Shaping a Minibinder for a MarR Family Regulator

How does a small protein hold on to a surface where alanines offer little to grip and charges of both signs lie close by? That is the problem posed by this site on our target, a bacterial DNA-binding transcriptional regulator of the MarR family. Every structure and every verdict on binding here comes from prediction, with nothing measured.

Here is the target: MDPVQEVERAMIAIRRSQSRRVLSRQADVDPNSVAVLDVIEECEQTGESCTVASVRTALSVDQPRASRLVAKAVEDGFVRREADQHDGRKALLRMTSAGRAALGQVHEVRRQRFAEAMAGWSVREQETFAKLLSRFMDGFAR

And here is our starting binder: SRRPATPEERAERREIQRGAARRLRRVARRDGIEKAERRFRNFLRNLRKGNYVDDAEYRALVRLLESLLRRVEAQ

The two are predicted to dock like this:
Amino acid sequence: MDPVQEVERAMIAIRRSQSRRVLSRQADVDPNSVAVLDVIEECEQTGESCTVASVRTALSVDQPRASRLVAKAVEDGFVRREADQHDGRKALLRMTSAGRAALGQVHEVRRQRFAEAMAGWSVREQETFAKLLSRFMDGFAR
Amino acid sequence: SRRPATPEERAERREIQRGAARRLRRVARRDGIEKAERRFRNFLRNLRKGNYVDDAEYRALVRLLESLLRRVEAQ
């Protein structure tokens, strides 16, 4: 099997194994709230304001669905709406301290699963894999 | 530092507490009281570990958890 086909098969298997339901059972946050928190974190990292439109675009859902996802995250105490100083008709989304703690736990669960997958690898193997995966992702979408 | 909380900080704390209560009840109904307690205690530990709450806030949230667990068990 050629290396490109091996990569394709690996990515399909990863998608199947990373059930959103598993993450929600290990962390005190539902999968839909995790999706919203991930978007807010991405906006923070790029310096972009985060709105319901940002969630719509990032998750490829329509506006009513994006609005419901945000509303649930707000209701559960993970996300807070703030007025946009430059456009008072838009609400900016930010994480509450509860949202940051919940997302931090999700990161810990994800990283633990990755570390377990590399159990028994040398440090050099892990470093090489991380470098090559990052390079692959940069060529893919970044 | 033990300065008084701002109005914005107090509002956020109330939102967090209400959301936590809703999540705790939902998990308890779905997965049972023991799992709900474990998840909520993990959540509290993460808040403290990340320095999102001081000791007084942490104790208040622990008391909230205990109160909610008693109500859920009575149902």

The binder's first helix runs past target D76, R80 and T96. Its second helix and the following loop face the target helix bearing A98, A101 and Q105. Each candidate is made from the best binder so far, which we call the working design.

We begin with E8H and D31Y in the first helix and F40Y in the second. Put simply, they make the binder stick far less tightly in the prediction. Originally, E8 grazes target R80, F40 grazes target D28, and D31 has no lasting partner. The candidate cannot be placed reliably, and such faint contacts do not explain why.

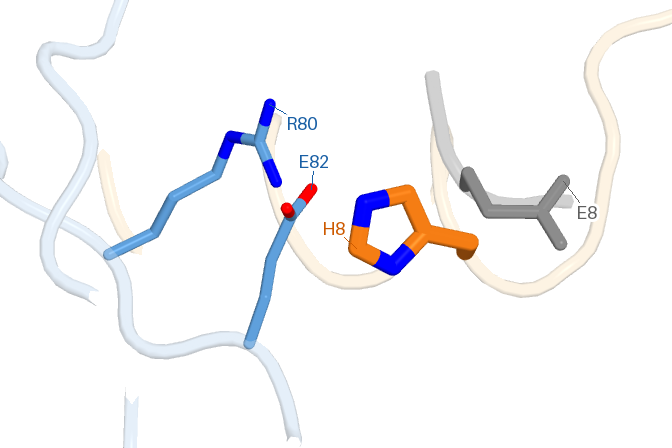
E8H near target R80 and E82, with the old side chain gray, the new one orange and target residues blue. Each close-up shows one of several predicted models, with close polar atoms joined by dashes; a bond that most other predictions lack is treated as absent in the text.

Next, the second helix is altered by L47M, and the predicted grip tightens. Leucine rests on target A101, while methionine reaches A98 too, and binder F43 now meets A101. A longer, flexible chain plausibly spreads better over these alanines. We keep M47.

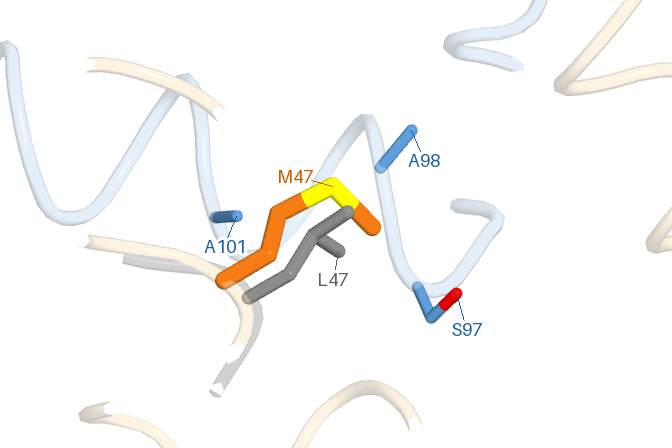
L47M beside target S97, A98 and A101.

E8N, I16D and R23K together appear highly detrimental to predicted binding. In the working design, E8 pairs with target R80 and R94, I16 covers target T96 and A98, and R23 lies against target D76 and F78. No trustworthy pose emerges. Burying aspartate's charge is one suspect.

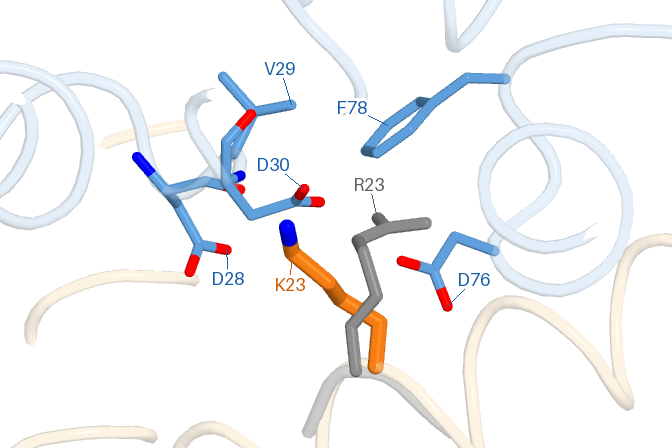
R23K overlaid on the earlier pose, near target D28, D76 and F78.

After E8S, N46S and Y52A, the modelled interface is much less stable. Binder S46 does touch target Q105, but S8 forfeits the salt bridges to target R80 and R94. In the loop, alanine meets only target S97, where tyrosine covered R100 and A101. Either loss could matter.

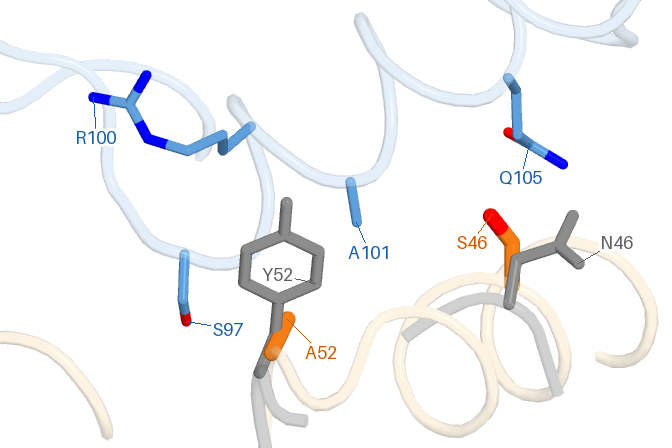
Y52A and N46S with target S97, R100, A101 and Q105.

E12D alone gives what is expected to be a far worse binder. Glutamate pairs with target R94 and hydrogen-bonds to the S97 backbone. The shorter aspartate pairs with target R80 instead, and binder E15 loses that partner, so the two acids may be competing.

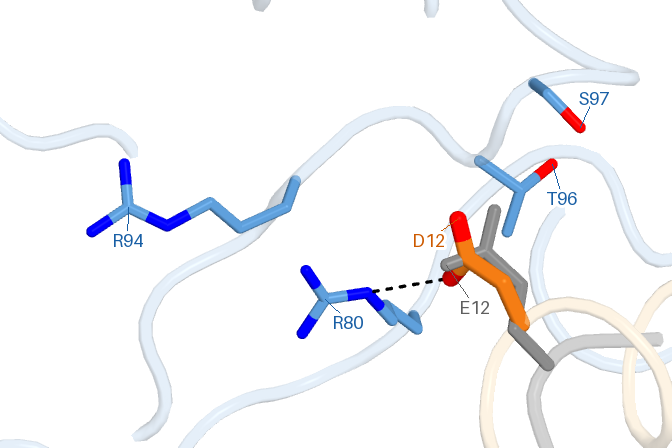
E12D among target R80, R94, T96 and S97.

For E8Q, E12R and F43M, computation places the candidate far below the working design, with no dependable pose. Two acids that pair with target arginines disappear, as does the ring covering target A98, A101 and A102. We cannot separate those effects.

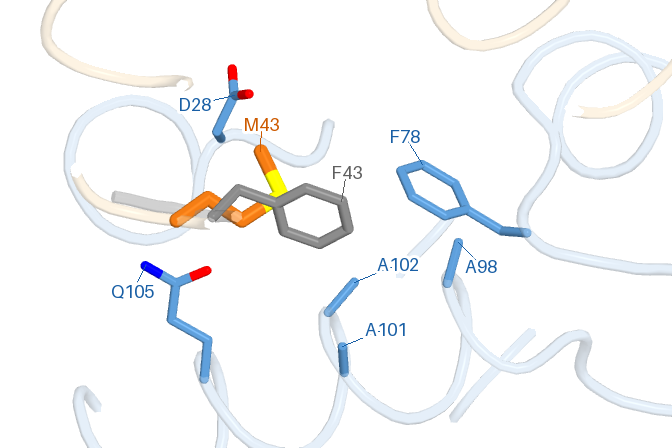
F43M overlaid on the earlier pose, near target A98, A101 and A102.

R39F, F43A and Y52F are predicted to make the binder stick much less tightly. They remove R39's hydrogen bond to the target R25 backbone, F43's ring and Y52's hydroxyl. Uncovering the target alanines seems costly, although the new arrangement is too uncertain to inspect.

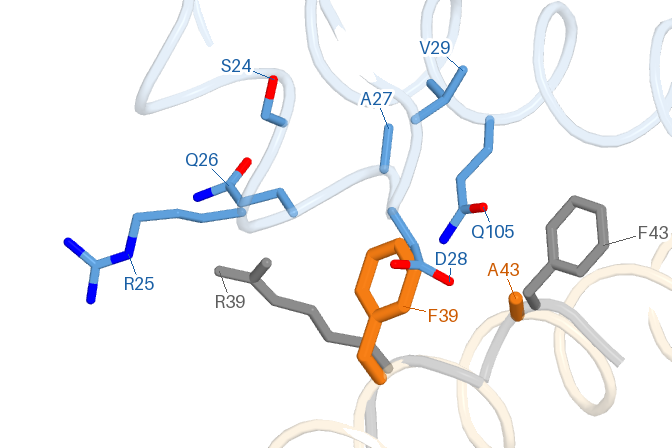
F43A and R39F overlaid on the earlier pose, near target R25, D28 and Q105.

Alter the binder by E15R, R39E and F43A, and its computed grip loosens greatly, leaving its placement unresolved. The ring is missing again, and E15's attraction to target R80 presumably turns into repulsion.

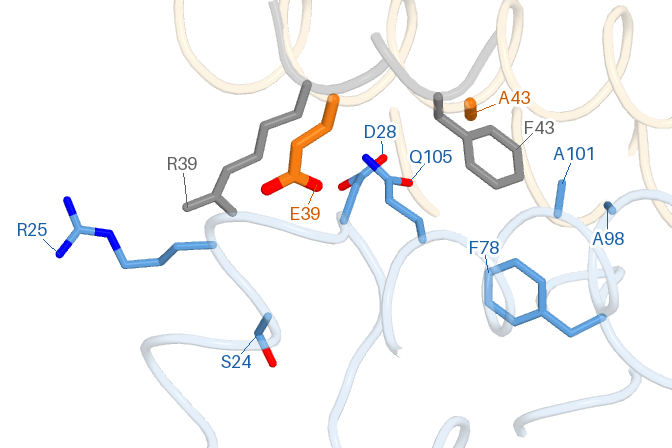
F43A and R39E overlaid on the earlier pose, near target R25, A98 and A101.

R26Y, in the first helix, appears very harmful to modelled binding. Arginine forms a salt bridge with target D76, despite the nearby positive K72. Tyrosine cannot do that and may fit poorly, but we have no reliable structure to check.

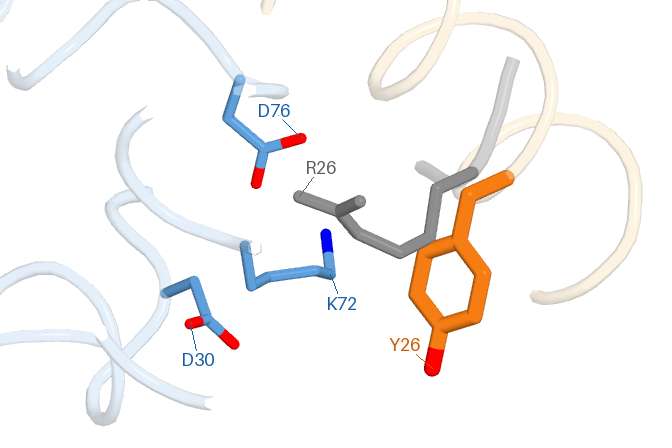
R26Y beside target D30, K72 and D76.

With E12R, G19R and the reversal M47L, the predicted interface is far less stable, and no clear pose forms. Besides undoing methionine's gain, this candidate puts positive charge near target R94 and bulk where glycine skims target E75, D76 and G77. Repulsion and crowding are both plausible.

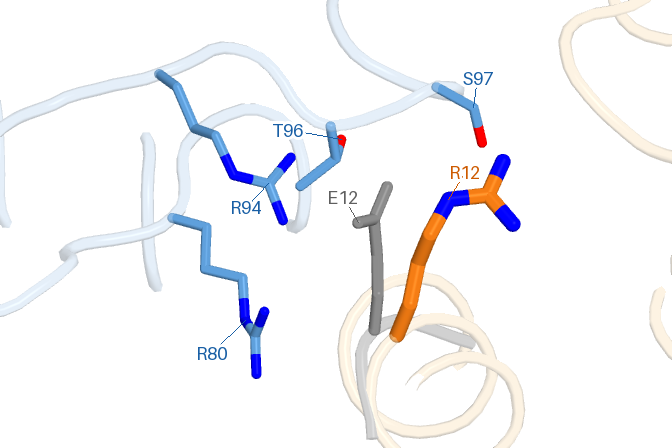
E12R overlaid on the earlier pose, near target R80 and R94.

Now take I16V with R39K: probably a better binder, by prediction. Valine preserves the contact with target T96 and A98. Arginine sat against the like-charged target R25, whereas lysine pairs with target D28. Binder R22 and K49 also gain salt bridges, to target E75 and E108 respectively. Better charge matching may be the reason, and both changes go forward.

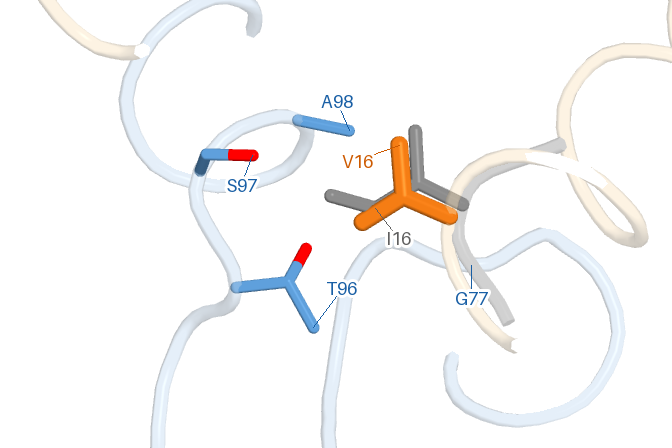
I16V beside target T96, S97 and A98.

K49L, in the second helix, is computed to be level with the working design. The bridge to target E108 goes, while binder F43 regains target A101 and A102, perhaps in compensation. K49 stays.

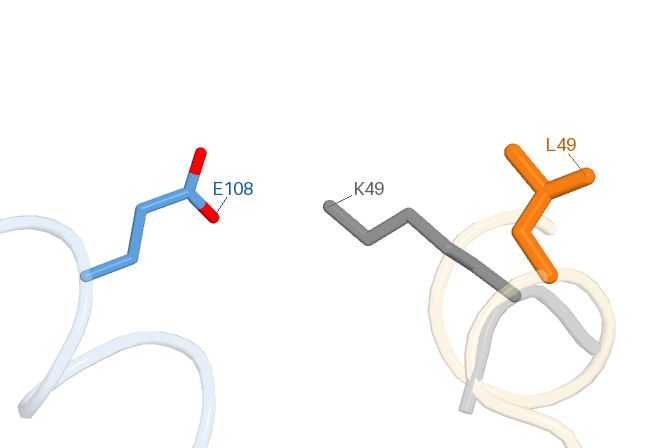
K49L and target E108.

E12Y, R26D and N42H make the binder hold far less tightly in the model. Tyrosine retains glutamate's contacts, and H42 loses only a glancing touch on target Q105. D26 gives up the bridge to target D76 and may repel that acid, though binder V16 also slips off target A98.

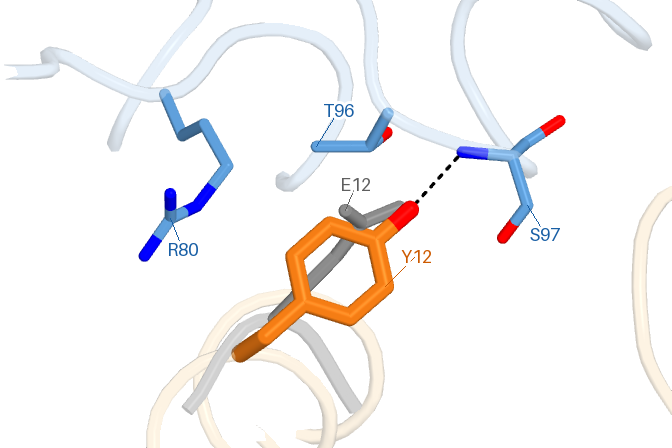
E12Y with target R80, T96 and S97.

The binder's loop is altered by V53L, and the expected grip loosens. Valine just brushes target S97, and leucine finds no steady partner. So small a difference in contact leaves the result unexplained.

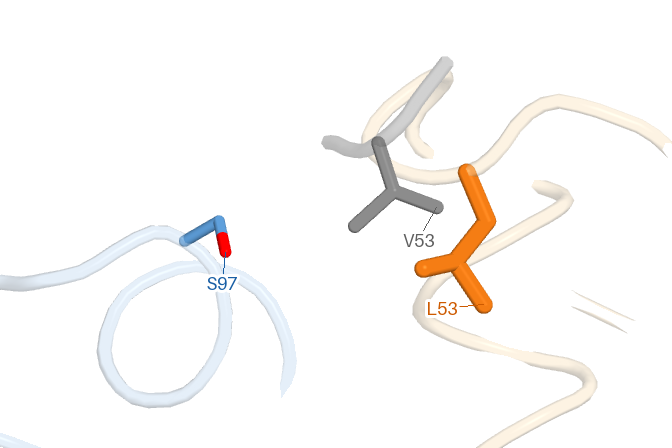
V53L near target S97.

A20L, R22Q and R26N appear inconsequential for predicted binding. Binder position 20 still only skims target D76, and the arginines' bridges to target E75 and D76 vanish. The R26 bridge is thus dispensable here, so its loss alone may not explain the earlier failures. The working design stands.

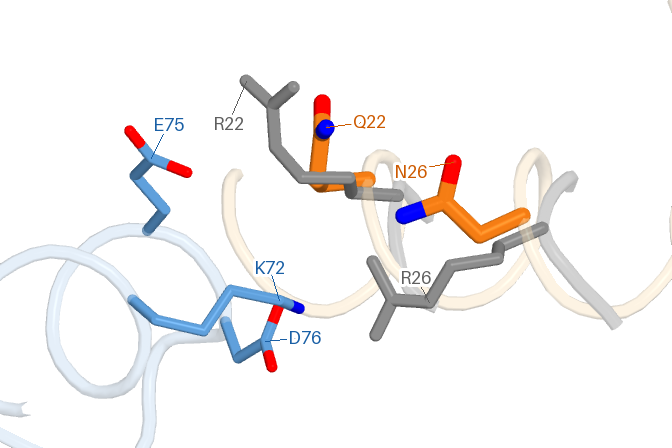
R22Q and R26N with target K72, E75 and D76.

After A11L, R26K and K39F, the computed interface is less stable. Binder position 11 loses a faint touch on target R80. K26 remains near target K72 without bridging to D76, and F39 touches target D28 but cannot pair with its charge. A poorer charge balance may be responsible.

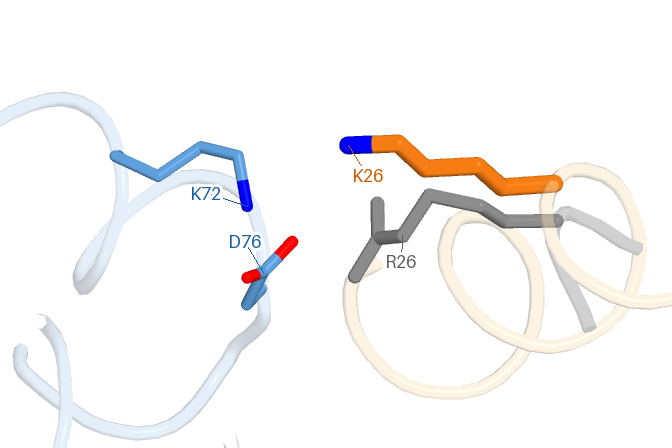
R26K beside target K72 and D76.

V16E, A20S and F43Y yield a much worse predicted binder, with no credible placement. All three add polarity, and both V16 and F43 had rested on target A98. As with aspartate earlier, an acid at binder position 16 is a reasonable suspect.

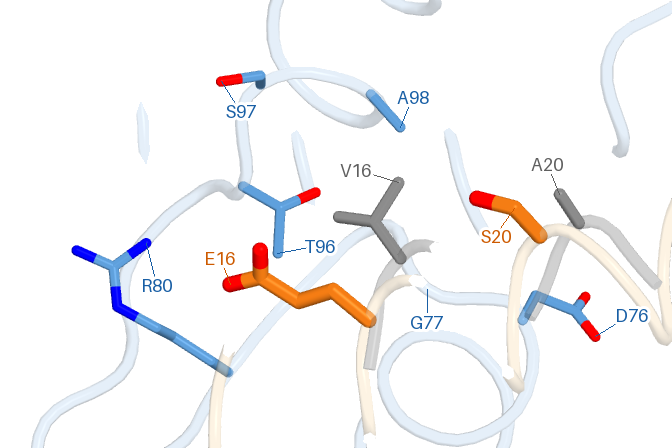
V16E and A20S near target D76, T96 and A98.

For E12D, V27A and N46Y, prediction places the candidate above the working design. N46 offered a hydrogen bond to target Q105. Tyrosine lies along target A101, Q105 and E108, hydrogen-bonding to E108 and the backbone of G104 and Q105. Binder position 27 stays out of contact. D12, harmful earlier, now keeps the bond to target S97's backbone and adds one to its side chain, suggesting that context matters. We keep all three without crediting any one.

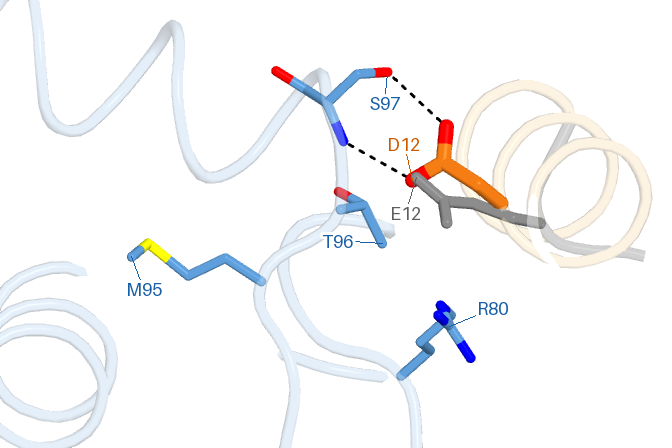
E12D with target R80, M95, T96 and S97.

V53Q is predicted to make this binder stick far less tightly. Glutamine loses valine's light touch on target S97, and binder D12 abandons S97 for target R80. Since leucine also fared worse, valine may help shape the loop beside this spot.

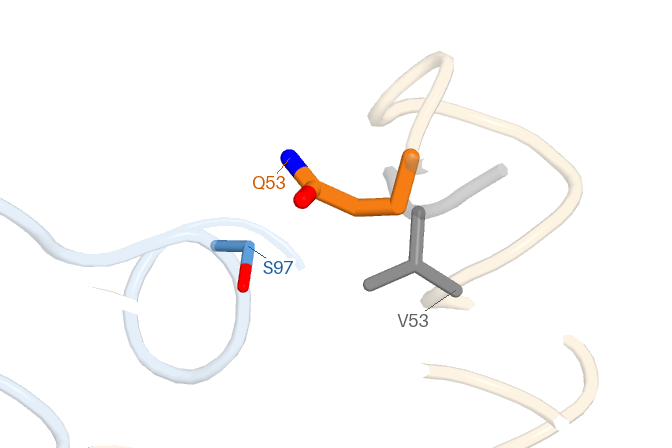
V53Q near target S97.

The best design therefore carries E12D, I16V, V27A, R39K, N46Y and L47M. It has a confidently modelled interface and is predicted to bind far better than the start.

Its sequence is: SRRPATPEERADRREVQRGAARRLRRAARRDGIEKAERKFRNFLRYMRKGNYVDDAEYRALVRLLESLLRRVEAQ

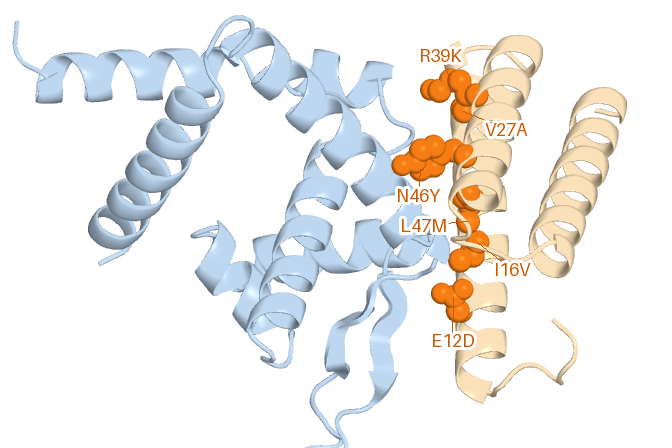
The final complex, with the target pale blue, the binder pale orange and side chains that differ from the start as orange spheres.

So what does this target want? The predictions favor broad side chains over its alanine-rich helix: binder F43, M47 and Y52, with Y46 adding both a ring and hydrogen bonds. On the binder's first helix, they favor a nonpolar residue at 16 against target T96 and A98, and an acid at 12 that can bond to target S97. Binder R23 stays against target D76 and F78, while the salt bridges from binder positions 22, 26 and 49 look negotiable.

They disfavor tyrosine at binder position 26, and leucine or glutamine at 53. Acids at 16, arginine at 12 and loss of the ring at 43 also look worth avoiding, although we see those only alongside other changes.